The target is ribosomal processing cysteine protease Prp.

Target sequence: MLEVRFRRDSRDRLSSVVSRGHAEQGEPGEDVACAAVSALLQAAWAGLTDVAHVPVSGHRRSGDLLMRWPDDARDRTDVHAIVATAELAIEQIAKQYRGAIRYVREPEPGAELGGENRGTPASKGHAR

Starting minibinder: SNEDVREILEIIKDALKEVFEEFGKDSEEAKRFLAIVAAAVLEELGDKIDDEELEEFLDWVANN

The two are predicted to dock like this:
């Protein structure tokens, strides 16, 4: 199982991606799906560095990827296009290959999205 | 597996079209990123993609 977490900062902008796990022997097409996800993440990293000229921090090795880009880059159209391409494609691949790919959207650790600093915000159909 | 490859490549092409259509600018940046995507697909999927499917994808990239 390959898990990919797209993270957003307190202003709801894409800020980092974490990927964990490996493709294992499984159903037909699962190895192709995992390789495609890996290709999309590598392309996003190279796109940020080589096309957008944005410094990417983190690490990338087999089964363990973290990439994060700076706050002042997150509103740029070219940066968003590069990372949103990966998110859109990976989300769709995960829908087709649920046994192989898990897609998660979440806030950056320590970031607070919207809301006030009062206890748990209570809202039907809205969880933290 | 050829159906899986074709479906996945279509997903990638659709994501590129959608995002660049909404946020796309100068075709030079889009062409450079498209080349990067093609290179990554070759590197990660080259041993899993039929030569015919790969040529079709690269041809699509060239006609951006």
């Amino acid at each position: 199982m390959l898990e990919v977490r797209f993270r957003r900062d307190s202003r709801d902008r894409l800020s980092s991606v974490v990927s964990r796990g490996h493709a294992e022997q499984g159903e037909p097409g699962e190895d192709v799906a995992c390789a495609a996800v890996s290709a999309l993440l590598q392309a996003a990293w190279a796109g940020l560095t080589d096309v957008a000229h944005v410094p990417v921090s983190g690490h990338r090795r087999s089964g363990d990827l973290l990439m994060r880009w700076p706050d002042d880059a997150r509103d740029r159209t070219d940066v968003h296009a590069i990372v949103a391409t990966a998110e859109l494609a990976i989300e769709q691949i995960a829908k087709q290959y649920r046994g192989a790919i898990r897609y998660v959207r979440e806030p950056e650790p320590g970031a607070e999205l919207g809301g006030e600093n009062r206890g748990t915000p209570a809202s039907k159909g809205h969880a933290r | 597996s050829n159906e899986d490859v074709r479906e996945i490549l279509e997903i990638i092409k659709d994501a590129l079209k959608e995002v660049f259509e909404e946020f796309g600018k100068d075709s030079e940046e889009a062409k450079r990123f498209l080349a990067i995507v093609a290179a990554a697909v070759l590197e990660e999927l080259g041993d899993k993609i039929d030569d015919e499917e790969l040529e079709e994808f690269l041809d699509w990239v060239a006609n951006n």

Every structure and outcome here is computed, with each mutation's effect inferred from a predicted complex rather than measured.

## Round 1

What do the binder mutations D4L, V19Q, R32E and K48I do to the starting design, our first reference? D4 hydrogen-bonds to the target's Y97, V19 meets its A81, A84 and L88, R32 its V51, and K48 its D31, V32 and A35.

Predicted affinity is lower, so the reference stays. L4 loses the hydrogen bond, and Q19 sets a polar amide against the target's A81, A84 and T85. That largely nonpolar patch may suit glutamine poorly, though no mutation is isolated.

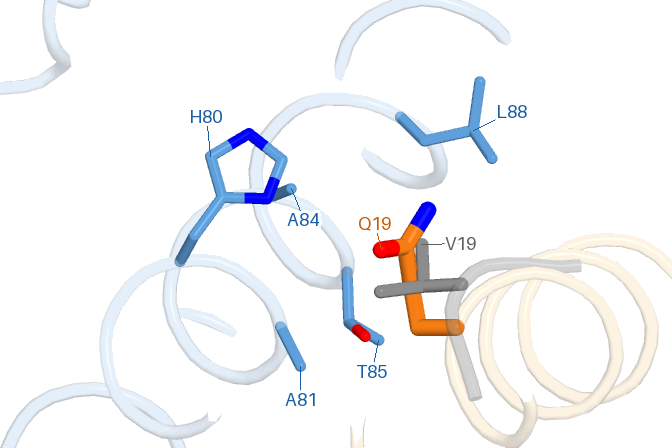
V19Q near target A81, A84, T85 and L88, with the old side chain gray, the new orange and target residues blue. In every panel, a dashed line is a polar contact in that particular model; the text goes by what most predictions agree on, which may be fewer bonds.

## Round 2

What if D4L comes with R32W and L45V? On the binder's second helix, R32 touches target V51, while L45 rests against target V32, A35 and A36.

The design is far less likely to bind, by the model, and is dropped. No reliable bound arrangement emerges, so contacts cannot explain why. One guess is that valine is too short to replace L45.

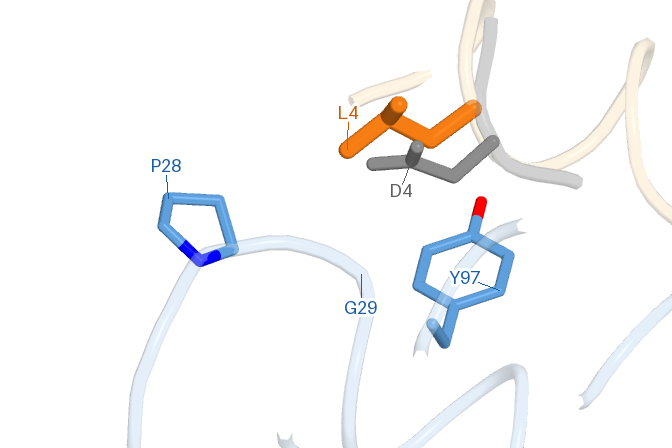
D4L beside target P28, G29 and Y97.

## Round 3

How about V19F, F20I and E29K? Binder V19 and F20 share the target's A81, and E29 sits near its similarly charged D78.

Predicted affinity is higher, and this becomes the reference. F19 spans target A81, I82 and T85, I20 makes no lasting contact, and K29 forms a salt bridge with target D78, despite nearby R76. Both the ring's nonpolar coverage and the charge reversal could contribute.

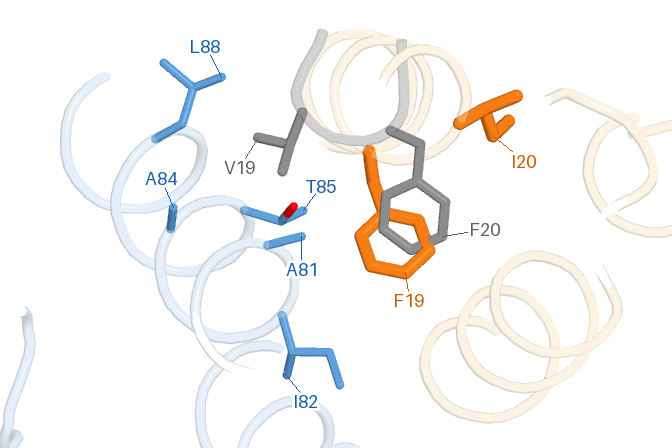
V19F and F20I with target A81, I82, A84, T85 and L88.

## Round 4

Where do R32K, F33M and I36N lead? R32 grazes the target around V51, F33 covers its G47, I82 and T85, and I36 meets its A43 and A46.

Predicted affinity is about the same, and the reference stands. M33 retains only target I82 and N36 only A46, suggesting that this patch tolerates lighter coverage.

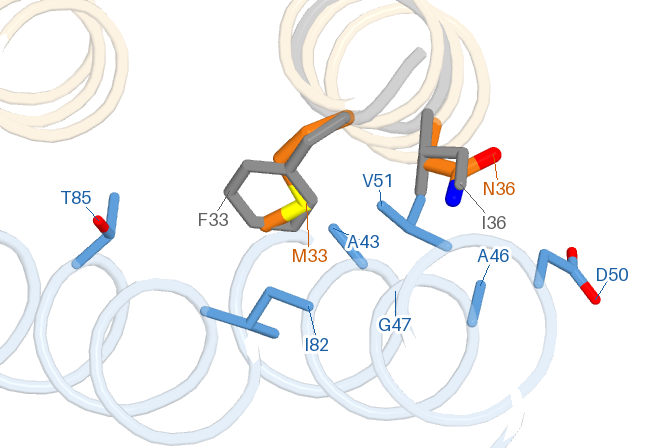
F33M and I36N near target A43, A46, G47, I82 and T85.

## Round 5

Now what of D4S, E7D, E22Y and F33W? The old residues touch the target at Y97, Q96, T77 and the I82 patch, respectively.

The model finds binding about as likely, so none is kept. W33 hydrogen-bonds to the target's A43 backbone and Y22 reaches its H80 and A81, while S4 and D7 hardly engage. Gains and losses may cancel.

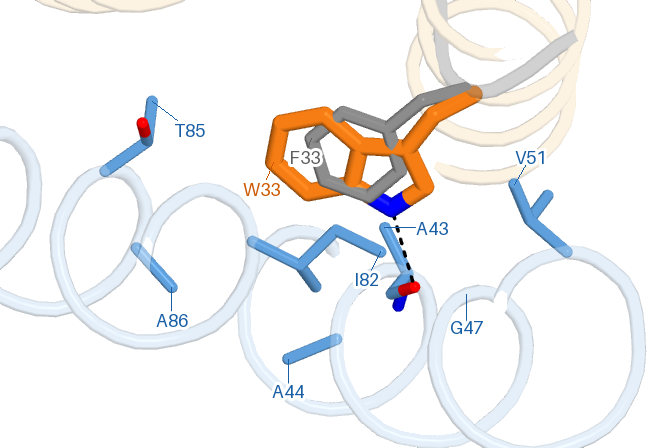
F33W among target A43, G47, I82 and T85.

## Round 6

What follows from E7L, E22L, K29H and R32E? E7 meets target Q96, E22 meets T77, K29 pairs with D78, and R32 skims V51.

Predicted binding holds level, leaving the reference in place. H29 keeps target V51 but loses the salt bridge, while both leucines retain their predecessors' partners. The bridge may be dispensable.

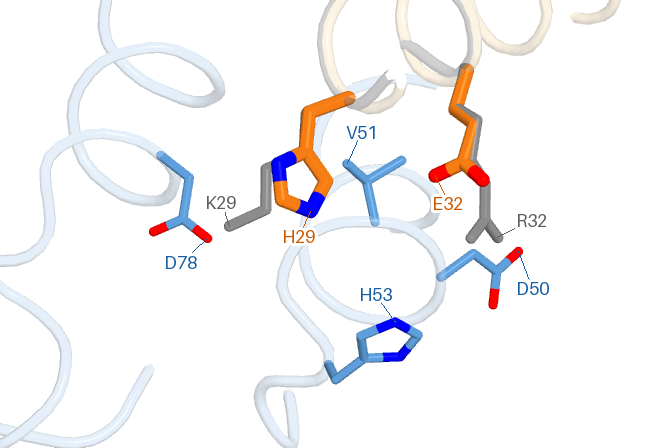
K29H and R32E near target D50, V51, H53 and D78.

## Round 7

And F23L, K29E and K48A? F23 lies against target T77, D78 and A81, K29 bridges to D78, and K48 touches D31 and A35.

Predicted affinity scarcely moves, and the reference remains. L23 keeps all three partners, A48 almost withdraws, and E29 again faces a like charge. This hints that round 3 owed more to positions 19 and 20 than to charge.

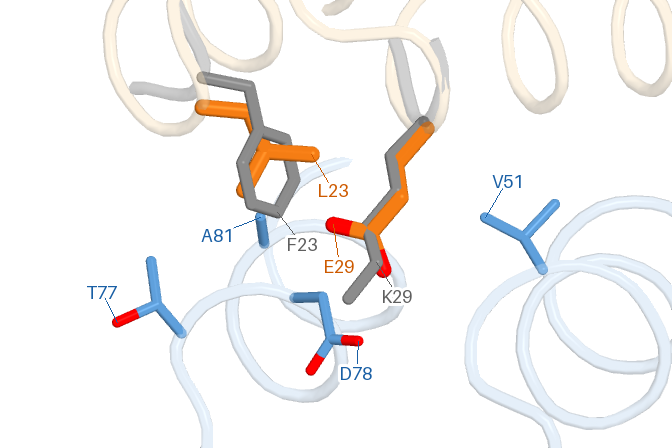
F23L and K29E with target V51, T77, D78 and A81.

## Round 8

What happens with F23M, A40F, E43Q and W60F? F23 touches target T77, D78 and A81, and little A40 faces A39 and A43. Binder E43 and W60 have no persistent target partners.

The set is predicted to improve binding and becomes the reference. F40 spreads across target A39, Q42, A43 and A46, whose alanines plausibly leave room for a ring. Binder Q43 and E22 gain hydrogen bonds to target Q42 and H80, respectively. M23 lets go of T77 and F60 stays off the interface, but credit cannot be divided.

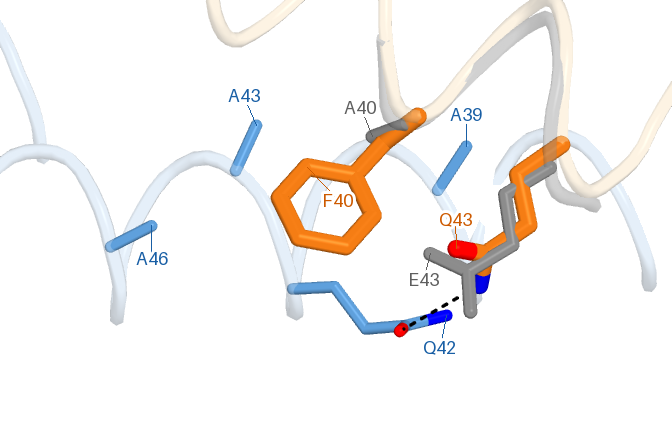
A40F and E43Q facing target A39, Q42, A43 and A46.

## Round 9

How do I8P, R32K and L45M fare? I8 contacts target V32, A33 and Y97, R32 hydrogen-bonds to its D50 backbone, and L45 meets its V32, A35 and A36.

Predicted affinity is essentially unchanged, so we keep the reference. P8 retains its partners and M45 still covers both alanines. Binder D4 disengages while R6 hydrogen-bonds to target Q92 and Q96, perhaps because proline rearranges the helix's start.

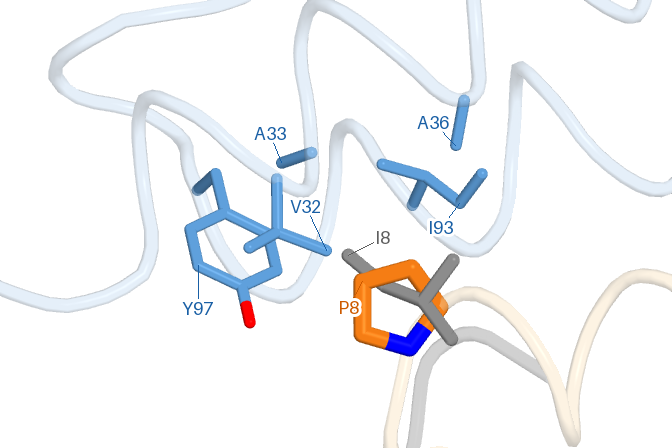
I8P beside target V32, A33 and Y97.

## Round 10

What would you expect from I8M, I11A and F40N? I8 sits by target V32, I11 against A89, Q92 and I93, and F40 across A39 to A46.

By the model, binding is about equally likely, and nothing carries forward. M8 adds target A36 and I93, while A11 loses A89 and N40 loses A46. Methionine's reach may offset the smaller residues.

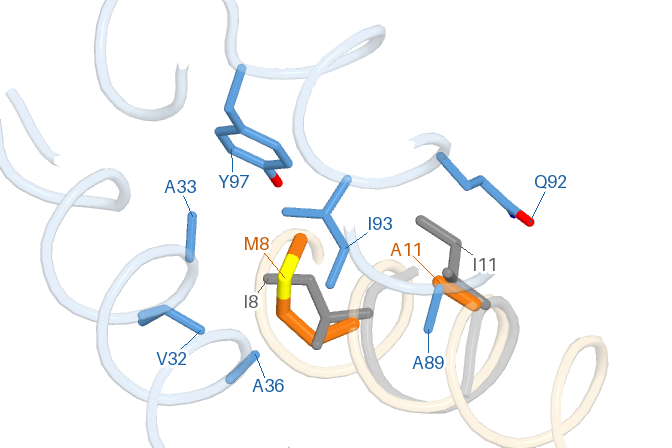
I8M and I11A near target V32, A36, A89, Q92 and I93.

## Round 11

What about E7W, E18K and E44H? E7 brushes target Q96 and Y97, E18 touches L88, and E44 meets A35 and A39 while hydrogen-bonding to Q42.

No clear change in affinity is predicted, and the reference holds. W7 settles against the same pair, K18 keeps L88, and H44 adds target S38. Both hydrogen bonds to target Q42 disappear, so they may be replaceable.

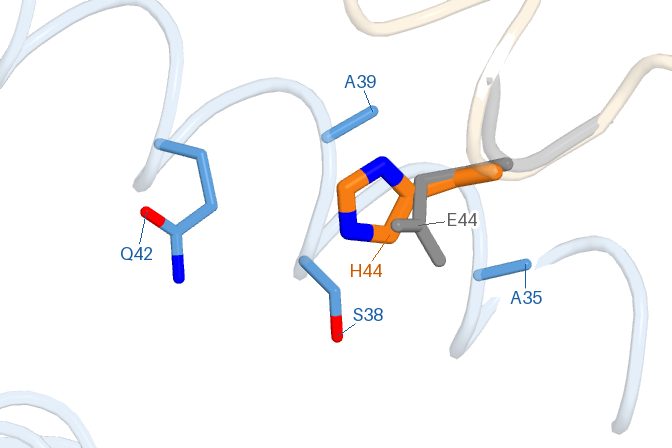
E44H with target A35, S38, A39 and Q42.

## Round 12

What comes of E7Q, I8P and F40I? E7 lightly touches target Q96, I8 meets V32, A33 and Y97, and F40 extends to A46.

Predicted affinity stays similar, and these are set aside. Q7 makes no regular contact, and I40 falls short of A46. Binder R6 again engages as D4 leaves, supporting proline as the cause of that exchange.

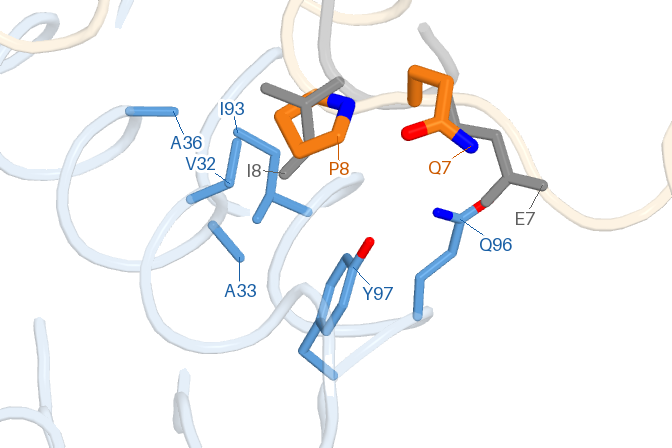
I8P and E7Q near target V32, A33, Q96 and Y97.

## Round 13

Where do D4W, I11W, F33M and F40N take us? D4 bonds to target Y97, I11 meets A89, Q92 and I93, and the phenylalanines share A43.

Together they are predicted to impair binding and are discarded. W4 abandons target Y97, W11 trades A89 for Q96, and both hydrogen bonds to Q42 vanish. Since M33 and N40 were tolerated in other combinations, the bulky tryptophans are plausible suspects.

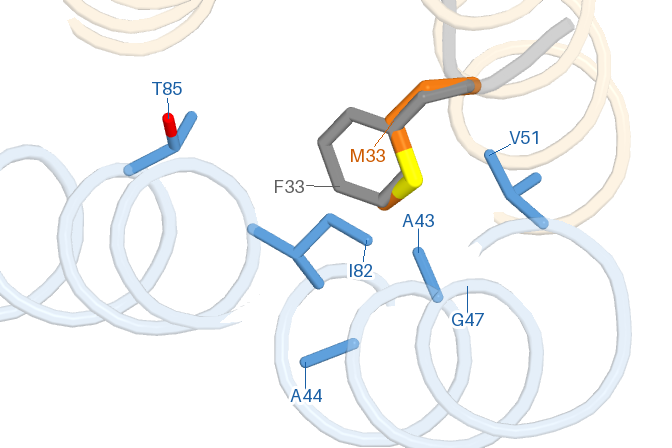
F33M among target A43, G47 and I82.

## Round 14

How does the design respond to K29E, L42I, Q43E and K48S? K29 pairs with target D78, Q43 bonds to Q42, and K48 touches V32. Binder L42 has no stable target contact.

Predicted binding is comparable, so the reference continues. The salt bridge and Q43's hydrogen bond both go, and S48 only skims the target. These polar positions appear forgiving.

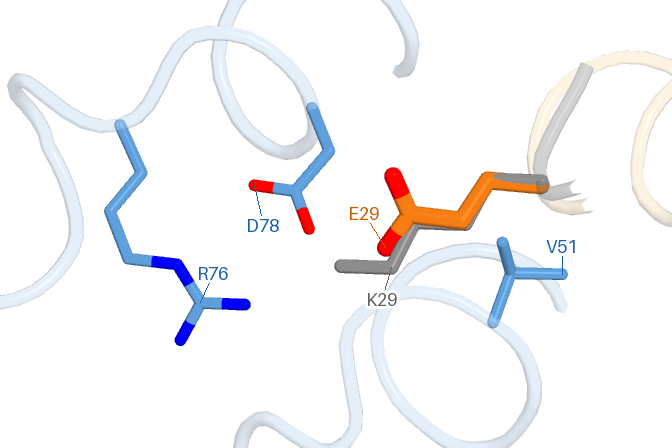
K29E near target V51, R76 and D78.

## Round 15

What do E7N, R32L and F33L bring? E7 grazes target Q96 and Y97, R32 bonds to the D50 backbone, and F33 covers A43, G47 and I82.

The model sees little difference in binding, and none is adopted. N7 hydrogen-bonds to both neighbours, possibly compensating as L32 keeps only target V51 and L33 only I82.

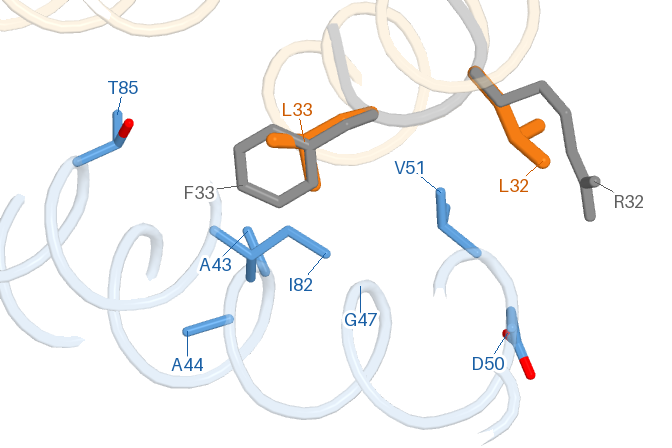
F33L and R32L near target A43, G47, D50, V51 and I82.

## Round 16

What of V37L, F40L, E44V and L45F, all on the second helix? V37 brushes target A43, F40 spans A39 to A46, E44 bonds to Q42, and L45 meets V32, A35 and A36.

This design is less likely to bind, by the model, and the reference is retained. L37 meets target A43 more fully, but L40 and V44 both lose A39, F45 loses A35, and the Q42 hydrogen bonds go. The reshaped face probably fits less closely.

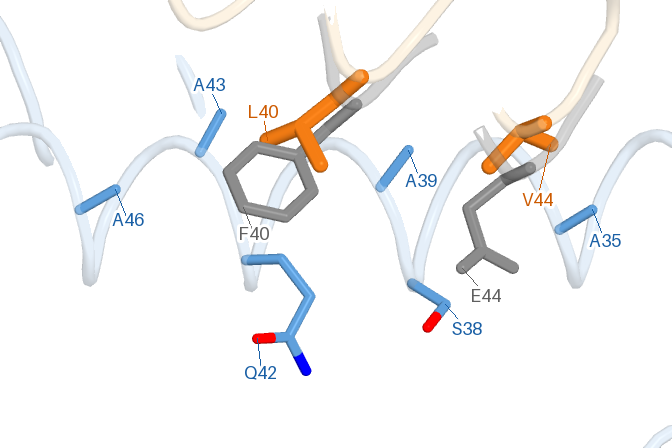
F40L and E44V facing target A35, A39, Q42, A43 and A46.

## Round 17

What happens with K29E, F40L and E53D? K29 bridges to target D78, F40 covers A39 to A46, and E53, on the third helix, lacks a consistent partner.

Predicted affinity is much the same, and the reference stays. E29 loses the bridge, and L40 keeps target A39, Q42 and A43. Leucine here is therefore unlikely to explain round 16 alone.

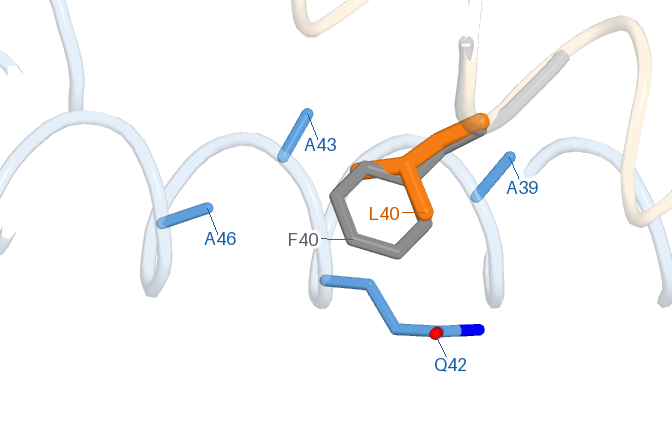
F40L with target A39, Q42, A43 and A46.

## What the target wants

The best design comes from round 8. It carries V19F, F20I, E29K, F23M, A40F, E43Q and W60F, and its predicted affinity is higher than the start's.

Final sequence: SNEDVREILEIIKDALKEFIEEMGKDSEKAKRFLAIVAAFVLQELGDKIDDEELEEFLDFVANN

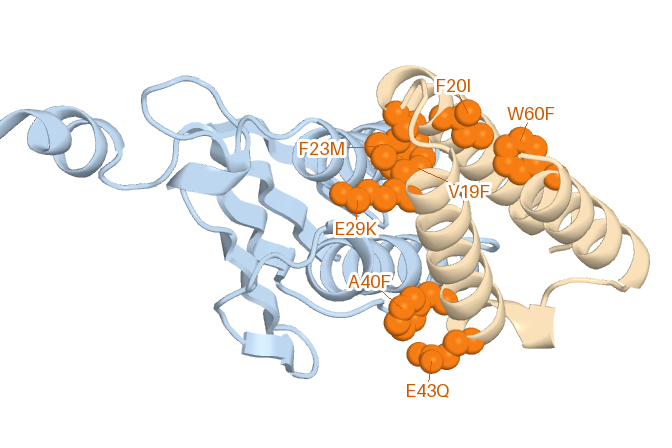
The final complex, with the target pale blue, the binder pale orange and changed side chains as orange spheres.

The predictions favor two binder helices laying nonpolar side chains against the target's alanine-rich surface. On the first, I8, I11 and I12 meet target V32, I93 and L40, respectively, and F19 covers A81, I82 and T85. On the second, F33, I36 and F40 surround target A43, and leucine or methionine at 45 covers A35 and A36. Both improving rounds introduce phenylalanine, at 19 and 40, although smaller replacements at 40 can be tolerated.

Binder positions 7, 22, 29 and 48 accept varied chemistry, and no single salt bridge or hydrogen bond proves essential. The predictions argue for avoiding glutamine at 19, tryptophan at 11 or 32, large hydrophobic residues at 4, and valine or phenylalanine at 45, though each appears only alongside other mutations.